The binder covered a largely helical surface of a winged helix-turn-helix transcriptional regulator from the Bacteroidota/Chlorobiota group, where hydrophobic side chains lay beside a glutamate and a polar loop. The binder was a nanobody (VHH) of 113 residues. All structures and binding outcomes described here came from computation, and none was measured.

Target sequence: MRIFAKTDVEMDNVELNAKKLEQLASRLKAIAHPVRIAIIEMLSNDSRLSVTEIYQLLDIEQAAASHHLNIMKNKGILESRREGKKIFYSLQNESLSEIIQCVNKCKD

Starting binder sequence: QVQLVESGGGLVQPGRSLRLSCAASGYDISDSSVAWYRQAPGKQRELVASIFSFGRTYYADSVKGRFTISRDNGKNTVYLQMNSLKPEDTAVYYCNVLLKGYWGQGTQVTVSS

This is the structural model for those sequences.
């Protein structure tokens, strides 16, 4: 997808910048879901939780939790690490948590 | 202005109990997710317990069965009841309103013979 178009050399730079904007938009869309915001909440402040802990806290089926976690991982929101038979998730960085904090401080 | 004040820490012998309080002012904490963290000297801050706005509680494995998180709607306060305390529980305990950026200053818990 392209937002801007220029010469061949500038096309490569414009395409790189457009990919970054598309990735940002994709991440924002991915967090606009109540379950995914709850997952970010649970993992905030450098916390990590196993898949089992996450779906039990959310009171949803393991497959539903894994679906959300995979989407969020593929979008660069979460990272995972296998430790034995368990898979643990954490925030890839605090950026989206900080955005949510800013939104939460905007009172309606 | 929002303020969280932790209290209830102290020096106790192993096997004893303490109840920590996190009292909020300037913000209604009763609809919020609140967590207790602790940090021992030279260690990373770790999550101890959470009480979520959707009604569930979480406990770290190291404290399950010994600690209970609760809230008192009438006092705008979240508690951490800590039973069967061990030297390993020695730390500064902090409360935090999740995804709001509000932190208390911490209360010291020391468990020593």

Residues were numbered sequentially along each chain, not by an antibody scheme. Initially, the binder's CDR2 lay against target Met42 and Leu57, CDR1 and CDR3 met at target Glu41, and binder Tyr37 and Asn96 hydrogen-bonded to target Asn45. Each variant was made from the parent sequence, meaning the best binder up to that point.

The first variant was Phe54Arg/Leu99His. Phe54 in CDR2 grazed target Ala38, Glu41 and Leu57, while Leu99 in CDR3 rested on target Glu41, Ser97 and Ile100 and made a backbone hydrogen bond to Asn104. The variant was predicted to bind far worse. No reliable pose emerged to show which mutation was responsible.

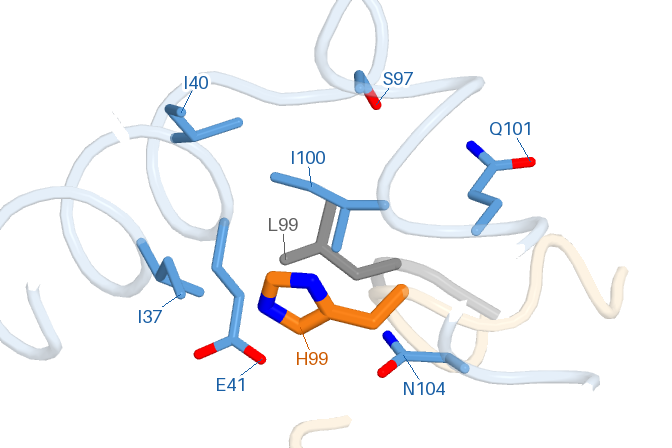
Leu99His laid onto the parent pose, with the old side chain gray, the new one orange and target residues, including Glu41, Ser97 and Ile100, blue. In every panel, a dashed line is a polar contact in that particular model; the text goes by what most predictions agree on, which may be fewer bonds.

Gly101Ser changed a CDR3 residue that only brushed target Gln101. Predicted binding was essentially unchanged, and the parent sequence was kept. Serine remained just as peripheral. The backbone bond from binder Leu99 to target Asn104 disappeared, suggesting that it contributed little.

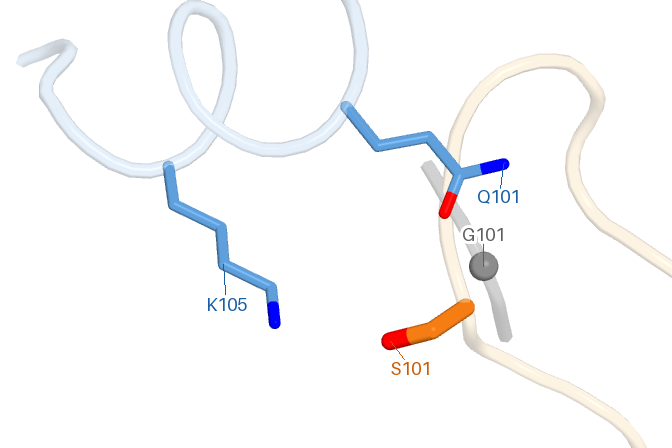
Gly101Ser beside target Gln101 and Lys105.

Leu99Gly removed the side chain lying against target Glu41, Ser97 and Ile100. This variant was predicted to bind much worse and could not be placed with confidence. Lost hydrophobic contact and a more flexible loop were both plausible causes.

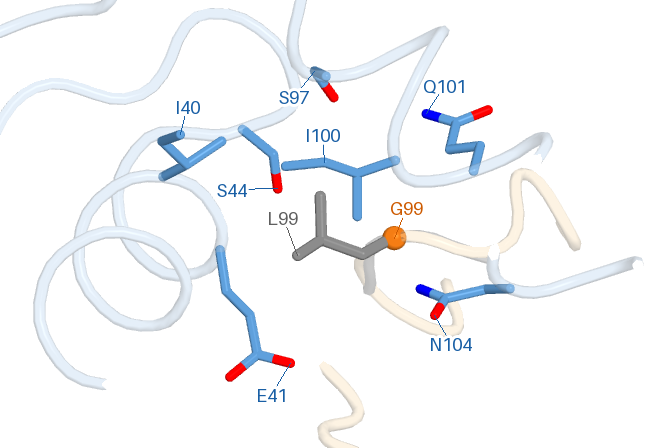
Leu99Gly laid onto the parent pose, near target Glu41, Ser97 and Ile100.

Leu99His alone replaced the same leucine and was predicted to bind worse. Histidine hydrogen-bonded to target Glu41 and contacted Ile100 and Gln101, while binder Phe54 and Tyr102 gained contacts, but a polar ring apparently substituted poorly for leucine. The milder loss than with Phe54Arg/Leu99His implied that Arg54 had added harm of its own.

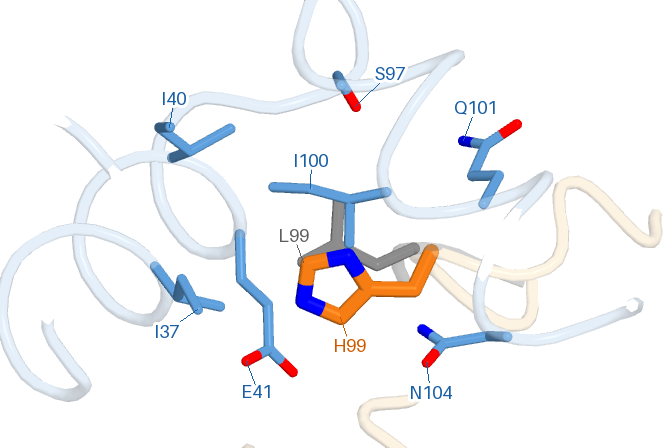
Leu99His among target Glu41, Ile100 and Gln101.

Asn96Met exchanged the CDR3 residue that hydrogen-bonded to target Asn45. Far worse binding was predicted, with no dependable pose. Methionine cannot reproduce an amide's hydrogen bonding and probably suited this polar loop poorly.

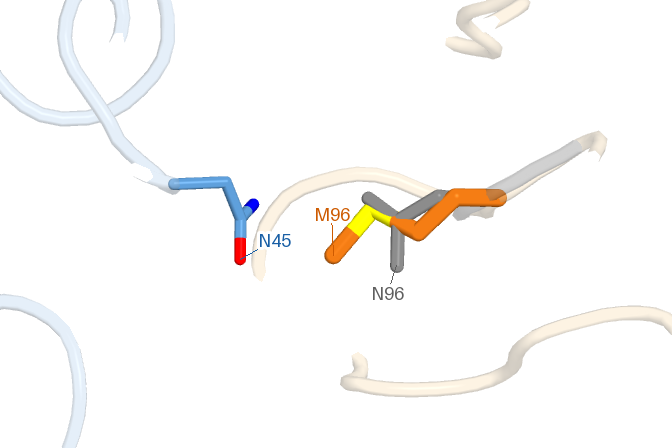
Asn96Met next to target Asn45.

Arg56Leu/Thr57Ile altered CDR2, where Arg56 lay against target Leu57 and formed a salt bridge with Asp59, and Thr57 scarcely reached Leu57. The pair was predicted to bind worse. Leu56 kept only the Leu57 contact and Ile57 stayed marginal, making the lost salt bridge a likely, though not isolated, cause.

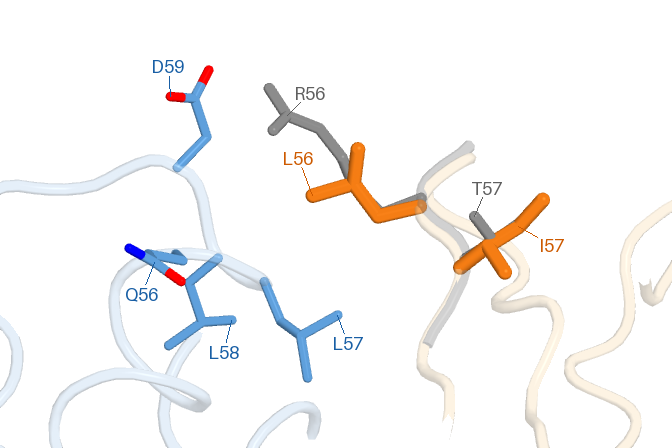
Arg56Leu/Thr57Ile with target Leu57 and Asp59.

Phe52Tyr added a hydroxyl to the CDR2 ring resting on target Met42 and Leu57. The variant was predicted to bind better and became the parent sequence. Tyrosine touched the same two residues, so the contacts did not explain the gain.

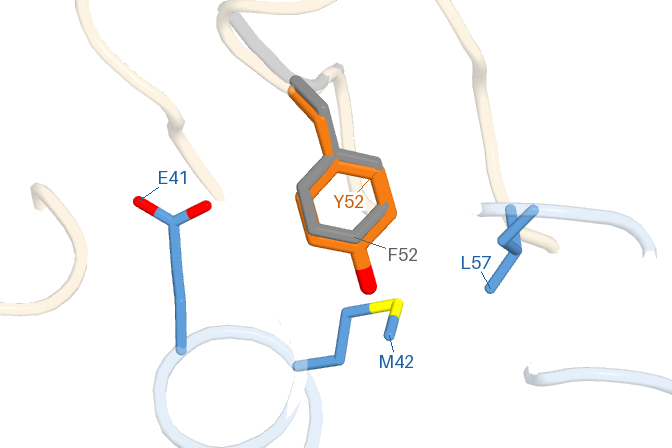
Phe52Tyr with target Glu41, Met42 and Leu57.

Tyr52Lys/Gly101Lys replaced that ring along with the glycine near target Gln101. It was predicted to bind far worse, and its pose was uncertain. A charge on the hydrophobic patch at target Met42 and Leu57 could have been costly, although neither lysine was tested alone.

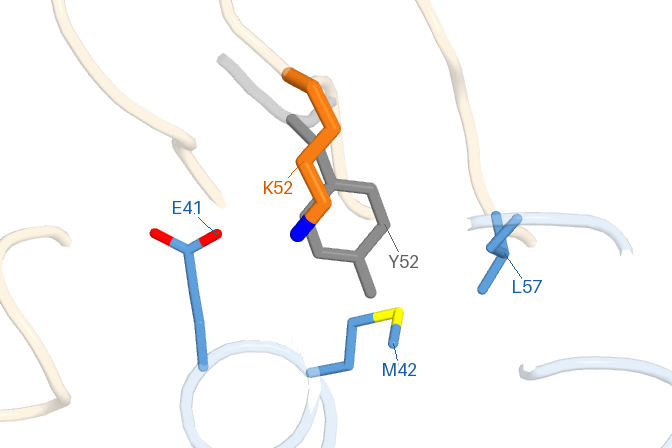
Tyr52Lys laid onto the parent pose, near target Glu41, Met42 and Leu57.

In Ser33Gly/Lys100Gln, the original CDR1 serine had hydrogen-bonded to target Glu41, and the CDR3 lysine had leaned on target Asn104. Better binding was predicted, and both mutations joined Tyr52 in the parent sequence. The new residues made little contact, but binder Tyr52 now reached target Glu41, and binder Ser53 bonded to it through both backbone and side chain. Glycine may have made room for CDR2 around the glutamate, though the two mutations were not separated.

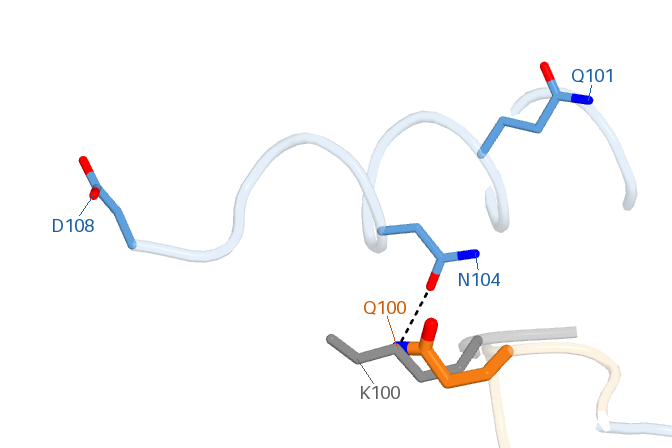
Lys100Gln near target Gln101, Asn104 and Asp108.

Tyr52Phe/Leu99Pro changed the tyrosine on target Glu41, Met42 and Leu57 and the leucine now on target Ile40, Glu41 and Ile100. The combination was predicted to bind much worse and gave no trustworthy pose. Since Phe52 had supported an interface earlier, suspicion fell mainly on proline, which restricts the backbone and lacks an amide hydrogen.

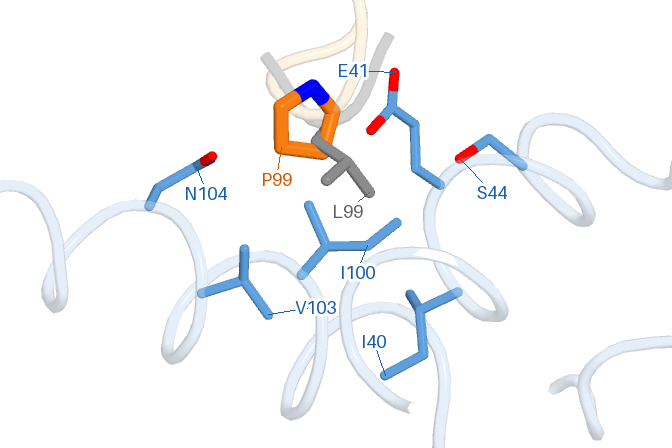
Leu99Pro laid onto the parent pose, near target Ile40, Glu41 and Ile100.

Ser53Gly/Leu98Ile involved two neighbours of target Glu41, the serine hydrogen-bonded to it and the leucine packed against it. This variant was predicted to bind worse. Gly53 retained only the backbone bond, Ile98 kept its contact and added a backbone bond to target Gln101, and binder Leu99 lost target Ile40. Either the missing hydroxyl or altered CDR3 packing could have been responsible.

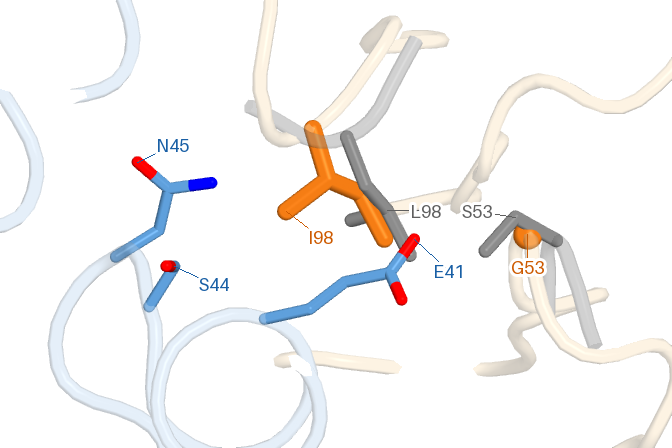
Ser53Gly/Leu98Ile with target Glu41, Ser44 and Asn45.

Tyr52Trp enlarged the ring that contacted target Glu41, Met42 and Leu57. Predicted binding was far worse. The pose shifted, tryptophan kept only Leu57, and hydrogen bonds from binder Tyr37 to target Asn45 and from the binder Ser53 backbone to target Glu41 were lost. The indole was probably too bulky for this site.

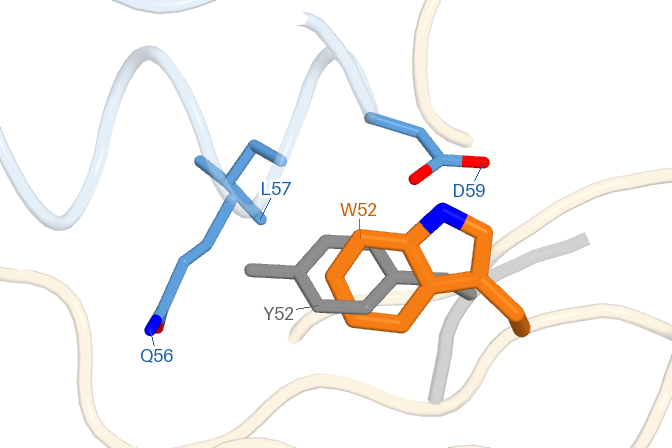
Tyr52Trp, with the old binder laid onto the new pose, near target Gln56, Leu57 and Asp59.

Leu99Val shortened the side chain touching target Ile40, Glu41 and Ile100, and was predicted to bind worse. Valine kept Glu41 and gained a backbone bond to target Ser44 but reached neither isoleucine. Hydrophobicity without leucine's length appeared insufficient.

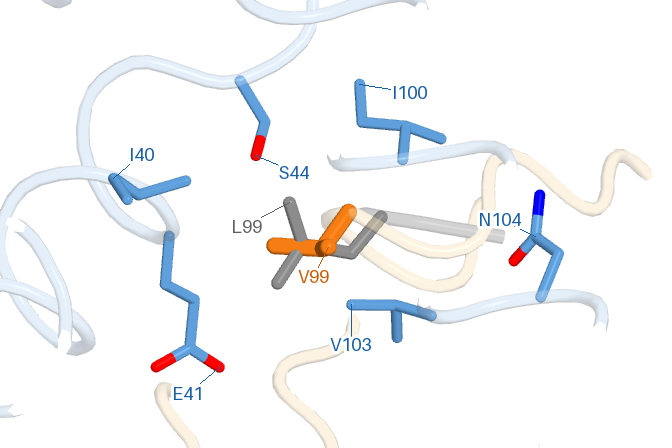
Leu99Val among target Ile40, Glu41, Ser44 and Ile100.

Gly33Arg/Leu99Phe enlarged both that leucine and the glycine skimming target Glu41. The variant was predicted to bind much worse. Arg33 contacted Glu41 and bonded to the target Ser44 backbone, while Phe99 touched target Glu41 and Gln101 but neither isoleucine. Binder Tyr37 also changed hydrogen-bond partners. Crowding near the glutamate and lost hydrophobic packing may both have contributed.

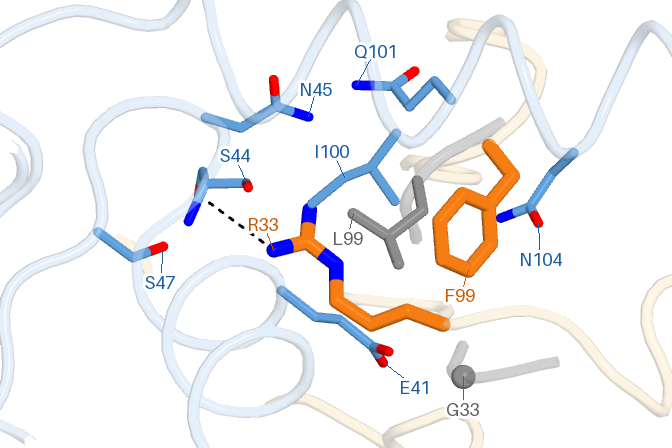
Gly33Arg/Leu99Phe with target Glu41, Ser44, Ile100 and Gln101.

Ser53Met/Arg56Trp replaced the serine bonded to target Glu41 and the arginine that engaged target Leu57, Asp59 and the Gln56 backbone. It was predicted to bind better, and both mutations entered the parent sequence. In a shifted pose, Met53 kept the backbone bond to Glu41 and lay against target Ile37 and Lys107. Trp56 covered target Pro34, Val35, Ala38 and Leu58 and bonded to the Leu58 backbone, while binder Tyr27 and Asp31 gained hydrogen bonds to target Lys107. The broader hydrophobic coverage plausibly outweighed the lost salt bridge, with credit belonging to the pair.

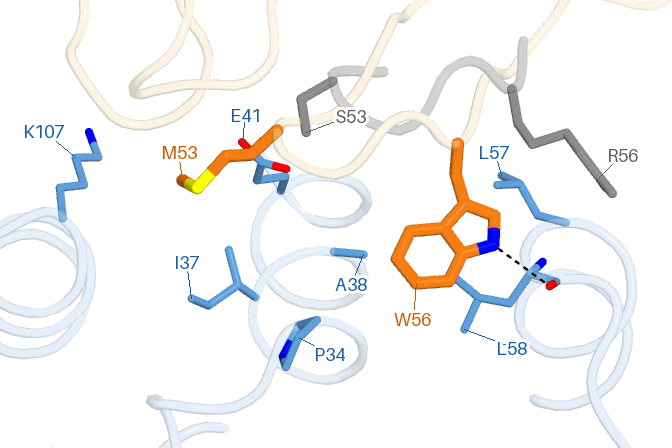
Ser53Met/Arg56Trp with target Pro34, Ile37, Ala38, Leu58 and Lys107.

Tyr52Ala removed the ring from target Glu41, Met42 and Leu57. Far worse binding was predicted. Alanine made only a glancing contact with Glu41, presumably leaving a gap over the hydrophobic pair. Together with Tyr52Trp, this pointed to a narrow size preference.

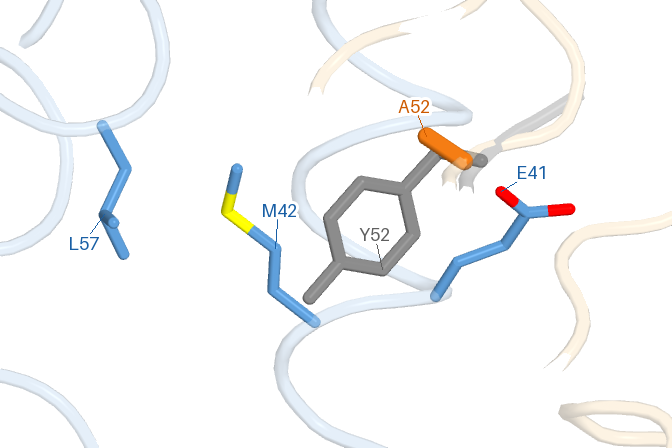
Tyr52Ala facing target Glu41, Met42 and Leu57.

Gly33Tyr/Trp56Val changed the glycine, whose backbone now bonded to target Glu41, and the tryptophan over target Pro34, Val35, Ala38 and Leu58. The pair was predicted to bind far worse, and no convincing pose was found. Tyrosine may have crowded the glutamate, and valine was probably too small to span the tryptophan's patch.

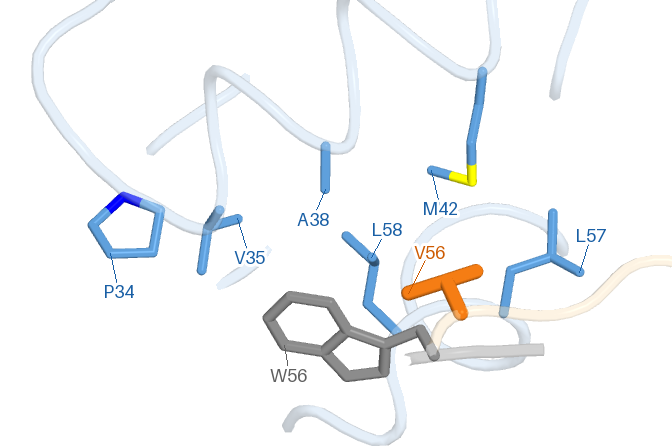
Trp56Val near target Pro34, Val35, Ala38 and Leu58.

Trp56Met/Gln100Tyr replaced the same tryptophan and the glutamine now hydrogen-bonded to target Asn104. This variant was predicted to bind much worse. Tyr100 kept a bond to Asn104 and contacted target Gln101, but Met56 merely grazed target Leu57, and binder Tyr27 and Asp31 lost target Lys107. Loss of the broad indole surface seemed the likelier cause.

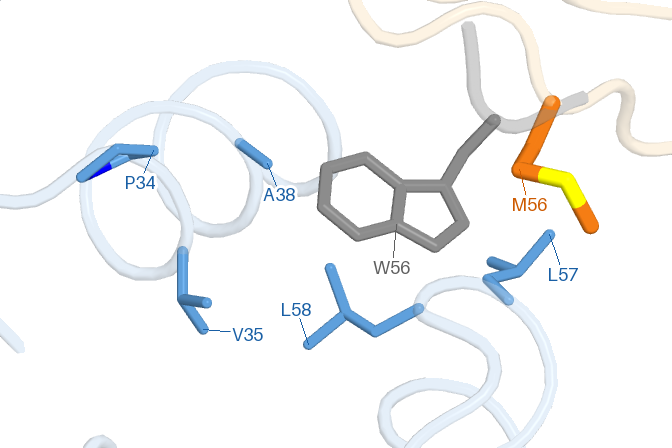
Trp56Met near target Pro34, Ala38, Leu57 and Leu58.

Thr57Asn/Leu99Val altered the threonine at the edge of target Leu57 and the leucine now against target Ile40, Glu41, Ser44 and Val103. It was predicted to bind worse. Asn57 stayed peripheral, Val99 gained a backbone bond to Ser44 but missed Val103, and CDR1 lost its hydrogen bonds to target Lys107. The result resembled that of Leu99Val alone, again suggesting insufficient reach.

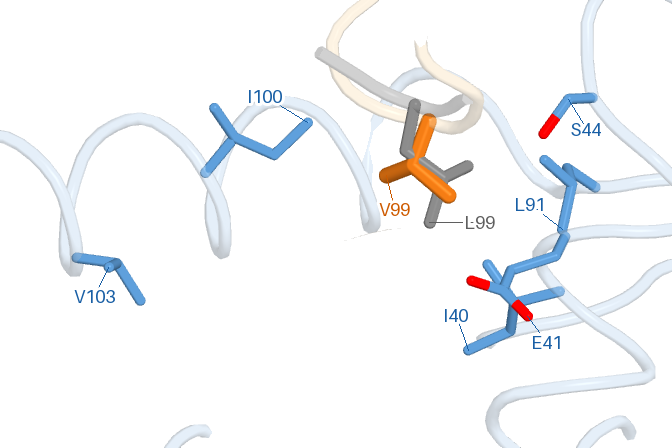
Leu99Val among target Ile40, Glu41, Ser44 and Val103.

The best design overall carried Ser33Gly/Phe52Tyr/Ser53Met/Arg56Trp/Lys100Gln. It was predicted to bind far better than the starting nanobody, with a confidently modelled interface.

Final binder sequence: QVQLVESGGGLVQPGRSLRLSCAASGYDISDSGVAWYRQAPGKQRELVASIYMFGWTYYADSVKGRFTISRDNGKNTVYLQMNSLKPEDTAVYYCNVLLQGYWGQGTQVTVSS

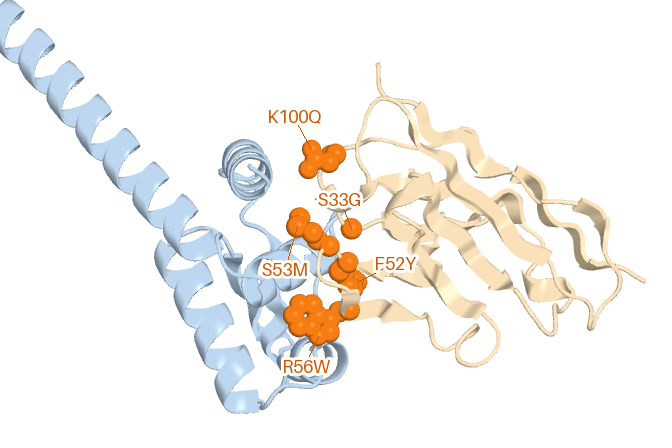
The final complex, with the target pale blue, the binder pale orange and side chains that differ from the start as orange spheres.

The predictions favored hydrophobic coverage of the target's helices around a hydrogen-bonded Glu41. Binder position 52 did best with a single aromatic ring, preferably tyrosine, over target Met42 and Leu57, and position 99 with leucine against target Ile40 and Val103. Binder Met53 and Trp56, introduced together, extended the coverage to target Pro34, Val35, Ile37, Ala38 and Leu58. Polar anchors completed the interface: the backbones of binder Gly33 and Met53 held target Glu41, binder Tyr37 and Asn96 held target Asn45, binder Gln100 met target Asn104, and CDR1 engaged target Lys107.

The predictions disfavored a much larger or smaller residue at binder position 52, methionine at 96 and every replacement tried at 99, even those that added a hydrogen bond. On the weaker evidence of paired mutations, they also argued against bulk at 33, positive charge at 52 or 54, and smaller aliphatic side chains in place of Trp56.